Point mutations in a minibinder designed against an invasion associated locus B family protein

The target is an invasion associated locus B family protein from Microcoleaceae, with the sequence: MKRVRWLSGVLSLGMLSFTLATVGTQVAHAQRAIPWSDMNCQVQGWWRNLREDIVIGRELYTSVLRIYPGTSLTCKLPGGQASLRLEFVIPETKAPIQLDVYVDGNQVASRTGKNGKLHTMLVDVSNGKSLSLDIDCAEATGCIDHGGLRNIMDGYNFIKFQIEPGASSPGSL

The starting design is a minibinder of 65 residues: LKYTFEELEQMAQSASDEELKKFYRKLVPQHSEDYTDEGIQKMEFFYYLYKEMKKRGVKVYHKLQ

Modelled complex:
Amino acid sequence: MKRVRWLSGVLSLGMLSFTLATVGTQVAHAQRAIPWSDMNCQVQGWWRNLREDIVIGRELYTSVLRIYPGTSLTCKLPGGQASLRLEFVIPETKAPIQLDVYVDGNQVASRTGKNGKLHTMLVDVSNGKSLSLDIDCAEATGCIDHGGLRNIMDGYNFIKFQIEPGASSPGSL
Amino acid sequence: LKYTFEELEQMAQSASDEELKKFYRKLVPQHSEDYTDEGIQKMEFFYYLYKEMKKRGVKVYHKLQ
Repeated sequence: MKRVRWLSGVLSLGMLSFTLATVGTQVAHAQRAIPWSDMNCQVQGWWRNLREDIVIGRELYTSVLRIYPGTSLTCKLPGGQASLRLEFVIPETKAPIQLDVYVDGNQVASRTGKNGKLHTMLVDVSNGKSLSLDIDCAEATGCIDHGGLRNIMDGYNFIKFQIEPGASSPGSL
Repeated sequence: LKYTFEELEQMAQSASDEELKKFYRKLVPQHSEDYTDEGIQKMEFFYYLYKEMKKRGVKVYHKLQ
């Protein structure tokens, strides 16, 4: 009990009355990220669980989950201190995304994401029981519209979709 | 398929709650790779189904994995 735990505890307390505010946000503390593939989720919508390399704006990304407009996901959260990390790209021919995040039924984040680039969201989901995402087109014209139909099967590609336990992410600004 | 966008939207808007669920269950593959004209039209119809189901509060859930 004493040496290993005492040293960790004492070092955190002893040095940190001044620097703790900046150091305590470093999340290298032993907790493993929970990717979407390890989450318990219910879904209403259309998706593909594929691993595919995608070129967007002269950059190469590897998709781990493709989600089509009109999809809602509801997943269990681990409880305690945690963040949701989302990284997603939108094909240049696809409508901008509307992505809304709910924790326990309350909207906690919203993103209208422009096509042709990478988006990152960091969302505090601490002490939540359920996570919900609503994913849709931000503009009707790019989703089902007559100009976008030729690429309608191009979904919203997630490069990262994971829960990061033990962090109240600094990115939740 | 031979339906226009307007016809697909009308089909979704006029369907009963039970018909919406039935259509949804037929159209939700976990691993679809159908890039034919038919596959594309199914996705268009699914989007109109989703919008109508969301508006009415009609729900059908599947596991993601």

All structures described here are generated by computer, and the effects on binding are predicted from them rather than measured.

The first trial puts alanine in place of Pro29, a residue of the binder's second helix that makes no steady contact with the target. The mutation is predicted to leave binding about the same. Ala29 does not engage the target either, which probably explains why exchanging the proline ring for a methyl group matters so little. The starting sequence remains the working design, the one on which the next mutation is made and against which it is judged.

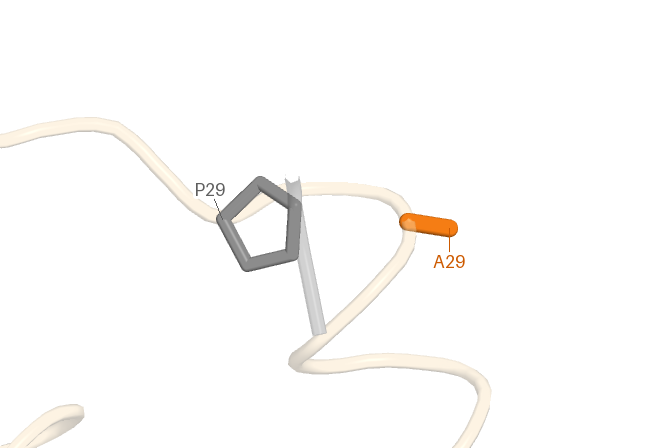
Alanine (orange) in place of the binder's Pro29 (gray), with the old binder laid onto the new pose; target residues, blue in the close-ups, are too distant to be drawn here. Only one of the repeated predictions is pictured each time, with dashes for its possible hydrogen bonds; the description keeps to bonds found in a majority of the models.

The second trial places tyrosine at Phe5, whose ring extends from the first helix to lie against the target's His146 and Leu149. This is predicted to be tolerated, without benefit. Tyr5 keeps the contact with His146 but not with Leu149, and the binder's Tyr61 loses its packing on the target's Gln42. The added hydroxyl appears to find no useful partner, and phenylalanine stays.

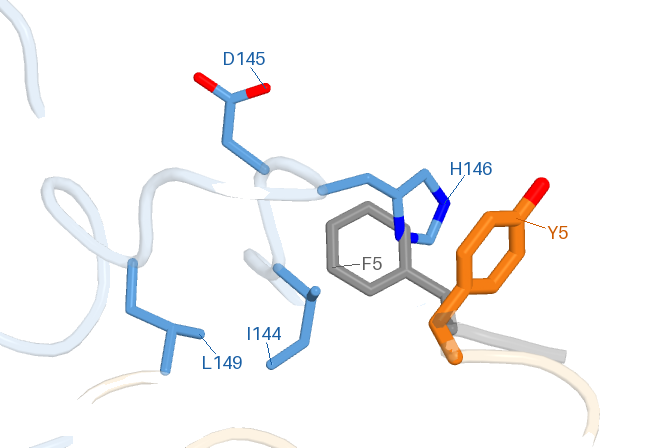
Tyrosine in place of Phe5, with the target's Ile144, Asp145, His146 and Leu149.

Next comes serine in place of His31, a binder loop residue with no consistent partner on the target. The modelled interface is neither better nor worse. Ser31 also lacks a steady contact, so the exchange seems to offer the target nothing new. Elsewhere the binder's Lys54 gains a salt bridge to the target's Asp136, its Gln65 meets the target's Trp36, and its Tyr61 parts from Gln42, with no evident net effect. The mutation is not kept.

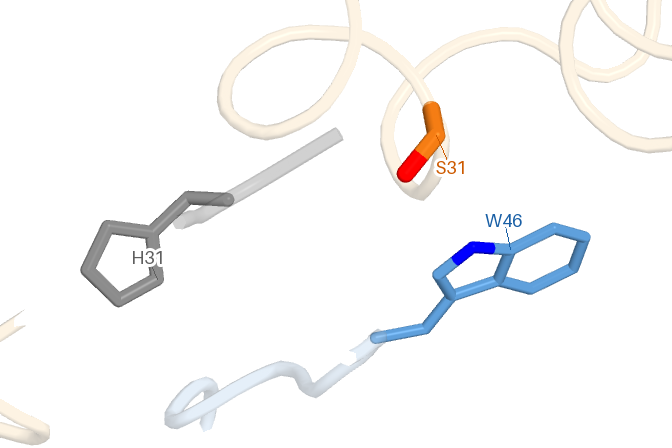
Serine in place of His31, with the old binder laid onto the new pose and the target's Trp46 drawn.

The fourth trial has methionine in place of Gln30, which sits in the second helix without regularly touching the target. Little change in binding is predicted. The variant cannot be positioned on the target with confidence, however, so there are no reliable contacts from which to explain the result. The working design keeps Gln30.

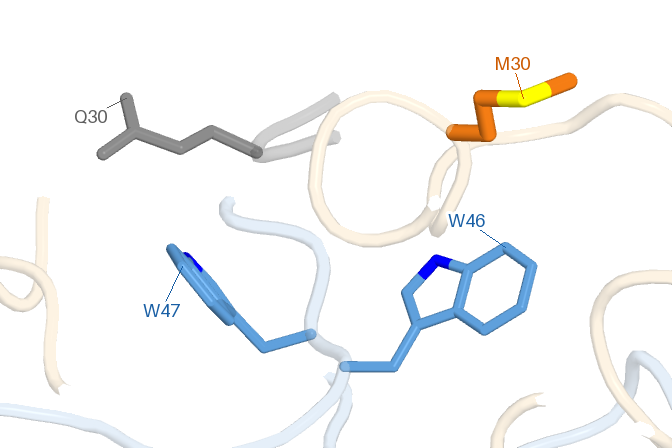
Methionine in place of Gln30, laid onto the earlier design's pose, with the target's Trp46 and Trp47.

In the binder's third helix, Lys42 only grazes the target's Trp46, and the fifth trial puts leucine in its place. The substitution is predicted to be roughly neutral. Here too the placement of the variant is uncertain, which leaves open whether leucine would reach the tryptophan. Lysine is retained.

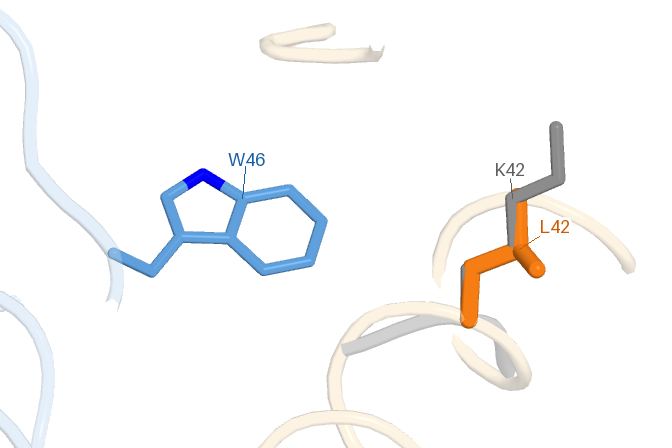
Leucine in place of Lys42, with the target's Trp46.

The sixth trial returns to the loop, with methionine in place of His31, a residue that holds no steady contact. This mutation is predicted to boost binding greatly. Met31 lies against the target's Trp46, and a long, flexible, sulfur-containing side chain is well suited to covering an indole ring. Since neither histidine nor serine makes this contact, nonpolar reach is the likely advantage. Changes elsewhere may contribute: the binder's Glu33 now packs against the target's Tyr68, and its Tyr50 both touches and hydrogen-bonds to the target's Asp136, although the backbone of its Leu64 loses a hydrogen bond to the target's Trp47. Met31 enters the working design.

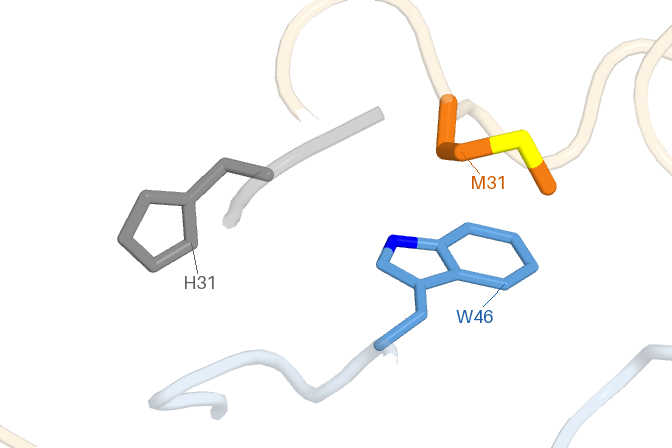
Methionine in place of His31, with the old binder laid onto the new pose and the target's Trp46 drawn.

The seventh trial puts arginine in place of Glu33, in the same loop. The glutamate forms salt bridges with the target's Arg48 and Arg66, rests against its Trp46 and Tyr68, and hydrogen-bonds to that tyrosine. The modelled interface deteriorates sharply. No dependable pose emerges for the variant, but a positive side chain would be expected to forfeit the salt bridges and repel the target's arginines. The working design is unchanged.

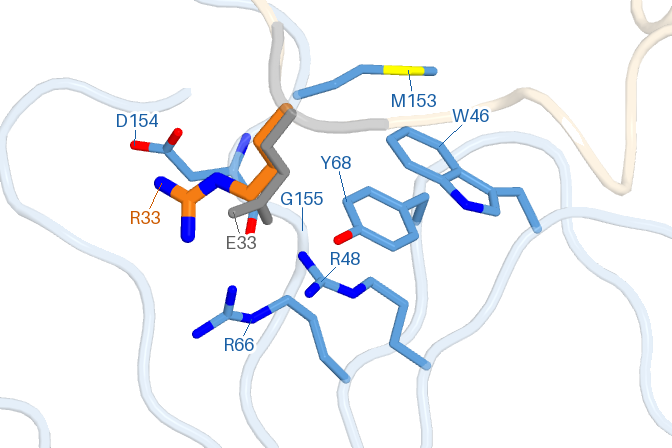
Arginine in place of Glu33, laid onto the earlier design's pose, among target residues including Trp46, Arg48, Arg66 and Tyr68.

The eighth trial has aspartate in place of Glu33, shortening by one methylene the side chain that meets the target's Trp46, Arg48, Arg66 and Tyr68. It is predicted to weaken binding severely. Asp33 preserves the salt bridges and the hydrogen bond to Tyr68, but no longer packs against Trp46 or Tyr68. The binder's Tyr50 also loses its contacts with the target's Asp136. Charge alone therefore seems insufficient, and the longer glutamate, which is kept, probably serves by lying along the aromatic rings while reaching the arginines.

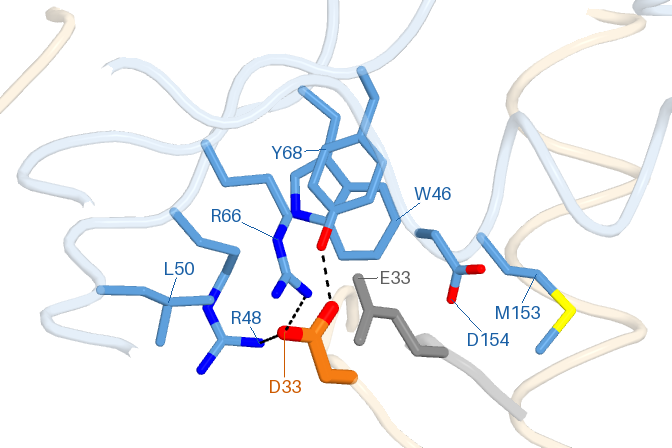
Aspartate in place of Glu33, among target residues including Trp46, Arg48, Arg66 and Tyr68.

The ninth trial sets leucine in place of Phe46, a third-helix residue that covers the target's Gly45. Binding is predicted to diminish. The binder's Leu46 touches the target's Trp46 instead of Gly45. Glycine leaves the backbone exposed, and a flat ring may cover such a surface better than a smaller, branched side chain. Phe46 remains.

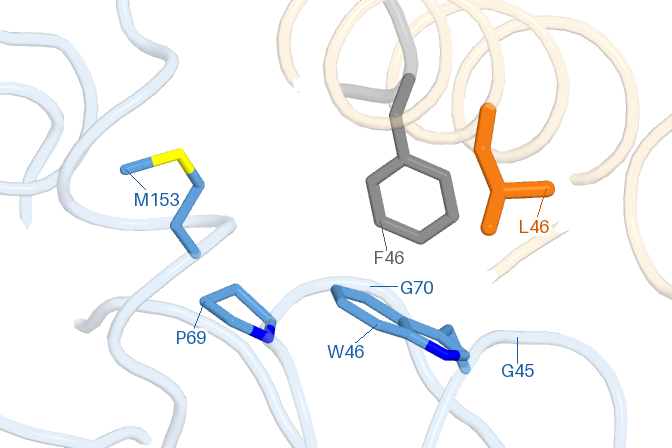
Leucine in place of the binder's Phe46, with the target's Gly45, Trp46, Pro69, Gly70 and Met153.

Further along that helix, the tenth trial puts alanine in place of Lys51, which has only a marginal contact with the target's Asp136. The mutation is predicted to be damaging. Ala51 has no steady contact, and the binder's Tyr47 gives up its hydrogen bond and packing with Asp136, bonding instead to the backbone of the target's Pro69. The binder's Phe46 also leaves Gly45, while its Lys54 gains a salt bridge to Asp136. Lys51 may thus matter through its charge near the aspartate, or by helping to position its neighbours, and it is retained.

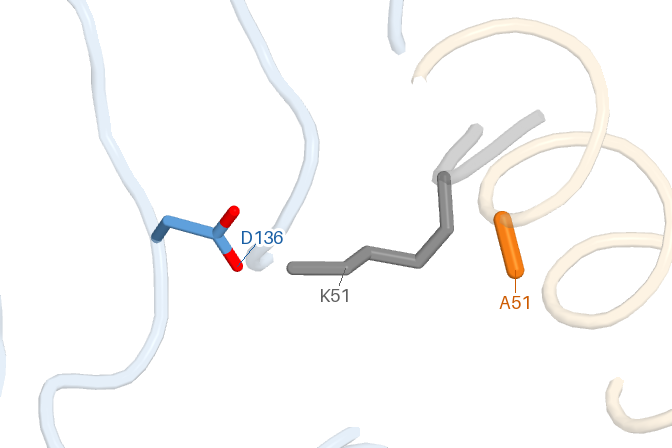
Alanine in place of Lys51, with the target's Asp136.

The eleventh trial has glycine in place of Val58, which brushes the target's Gln44 from the binder's C-terminal loop. This is predicted to weaken binding. Gly58 makes no lasting contact. The binder's Tyr61 gains a backbone hydrogen bond to Gln44 but loses its packing on the target's Gln42 and Val43, and the binder's Met43 comes away from Trp46. Valine restricts backbone motion much more than glycine does, so it plausibly helps hold this loop in shape. The working design keeps it.

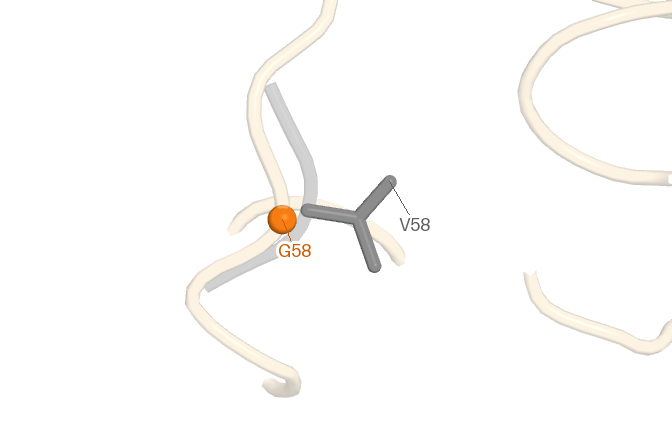
Glycine in place of Val58, with the old binder laid onto the new pose and no target residue near enough to draw.

In the twelfth trial leucine stands in place of Ile40, a third-helix residue without a regular target contact. The exchange is predicted to be tolerated, with binding about as before. Leu40 reaches the target's Leu149, and the binder's Tyr47 adds packing on the target's Ile152. The contacts do not explain why these additions bring no gain, and the mutation is not carried forward.

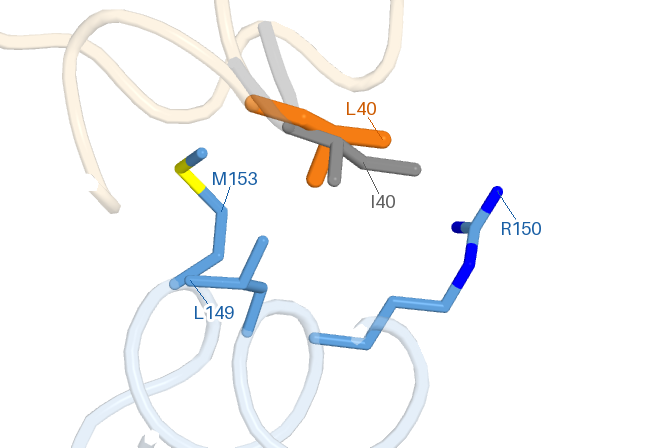
Leucine in place of Ile40, with the target's Leu149, Arg150 and Met153.

The thirteenth trial puts serine in place of Glu33, the binder's partner for the target's Arg48, Arg66, Trp46 and Tyr68. The change is predicted to be highly damaging. The variant has no reliable placement, so the reason must be inferred from chemistry: serine has neither the charge to pair with the arginines nor the length to lie along the rings. Glutamate stays, having outranked arginine, aspartate and serine alike.

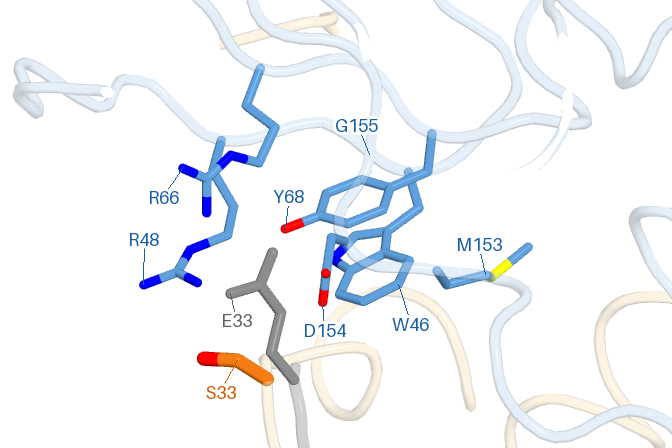
Serine in place of Glu33, laid onto the earlier design's pose, among target residues including Trp46, Arg48, Arg66 and Tyr68.

The fourteenth trial sets leucine in place of Tyr50, which projects from the third helix onto the target's Gly70 and Asp136 and hydrogen-bonds to the latter. The modelled interface improves greatly. Leu50 gives up Asp136, keeps Gly70 and adds the target's Gln44 and Gly45, while the binder's Phe5 gains a contact with the target's Ile144. A compact nonpolar side chain appears to fit this glycine-lined surface well enough to outweigh the lost hydrogen bond. Leu50 joins Met31 in the working design.

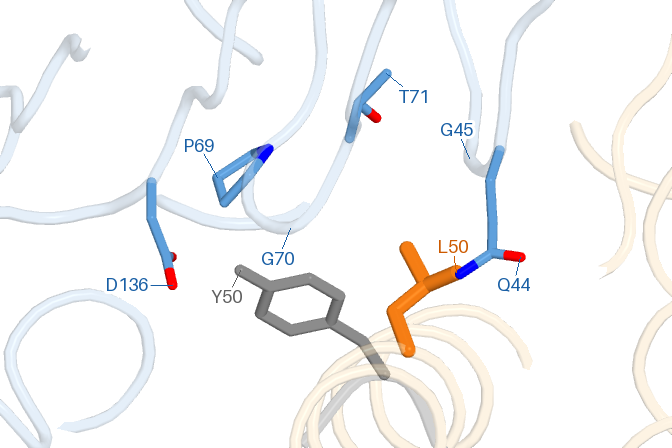
Leucine in place of Tyr50, with the target's Gln44, Gly45, Pro69, Gly70, Thr71 and Asp136.

The fifteenth trial has lysine in place of Leu64, near the binder's C terminus. The leucine sits among the target's Trp36, Cys41, Val43, Trp47 and Leu73, and its backbone hydrogen-bonds to that of Cys41. The mutation is predicted to strengthen binding. Lys64 retains the backbone pairing, packs against the target's Trp36, Met39, Cys41 and Trp47, and hydrogen-bonds to the target's backbone at Trp36, Ser37 and Met39. Its hydrocarbon stem probably replaces some of the leucine's packing while its amino group engages carbonyl oxygens. Elsewhere the binder's Ile40 meets the target's Met153, its His62 adds a hydrogen bond to the backbone of Val43, and its Phe5 leaves Leu149. Lys64 is carried forward.

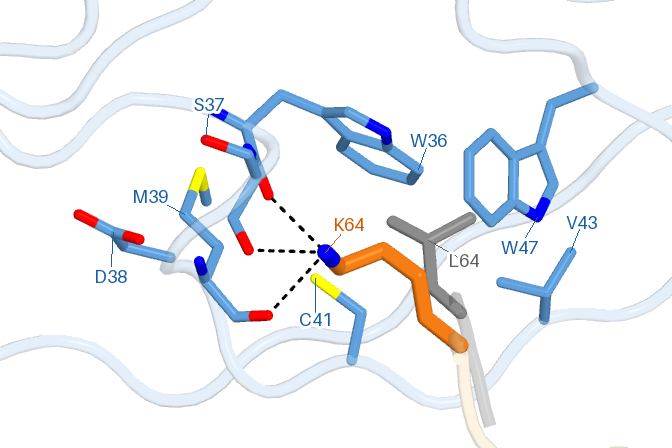
Lysine in place of Leu64, among target residues including Trp36, Ser37, Met39, Cys41 and Trp47.

The sixteenth trial puts glycine in place of Leu50, which covers the target's Gln44, Gly45 and Gly70. This is predicted to diminish binding. Gly50 has only a faint contact with Gln44, so lost packing is the likely cause, and glycine may also make the helix less stable. Leucine is retained.

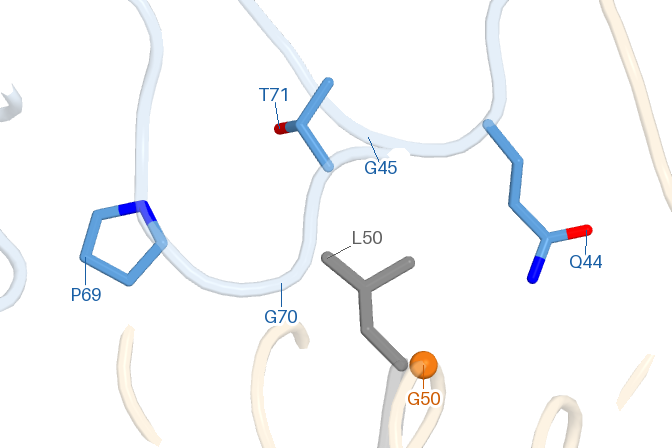
Glycine in place of Leu50, with the target's Gln44, Gly45, Pro69, Gly70 and Thr71.

The best design of the series carries methionine in place of His31, leucine in place of Tyr50 and lysine in place of Leu64. Its interface is modelled with confidence, and it is predicted to bind far better than the starting design. Its sequence is: LKYTFEELEQMAQSASDEELKKFYRKLVPQMSEDYTDEGIQKMEFFYYLLKEMKKRGVKVYHKKQ

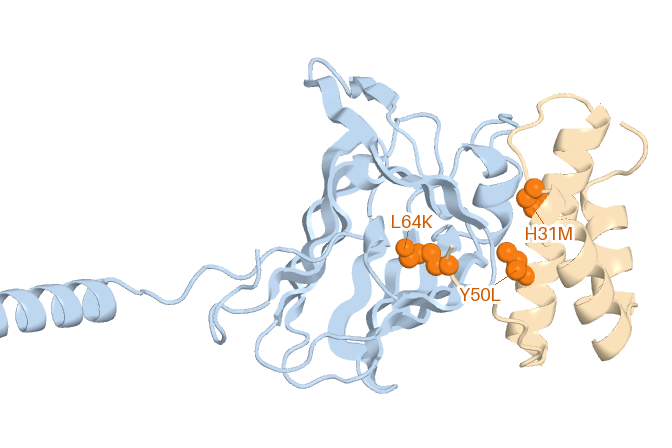
The whole final complex, with the target in pale blue, the binder in pale orange and the side chains of Met31, Leu50 and Lys64 as orange spheres.

The predictions favor a binder that engages this target through the loop after its second helix, its third helix and its C-terminal tail. In the loop, they favor a long nonpolar side chain, methionine, at position 31 against the target's Trp46, and glutamate at position 33 to meet the target's Arg48, Arg66 and Tyr68. In the helix, they favor an aromatic ring at position 46 over the target's Gly45, and a medium-sized aliphatic residue at position 50 against its Gln44, Gly45 and Gly70. The binder's Met43 and Tyr47 also lie in the modelled interface, though no trial tests them. In the tail, where the binder's His62 and Lys64 pair with the backbone of the target's Val43 and Cys41, lysine is preferred at position 64, apparently because it combines packing with hydrogen bonding.

The predictions argue most strongly against shortening the side chain at position 33, or removing or reversing its charge. They also disfavor leucine at position 46, either tyrosine or glycine at position 50, and trimming back Lys51 or Val58, which seem to support the interface despite scarcely touching the target themselves.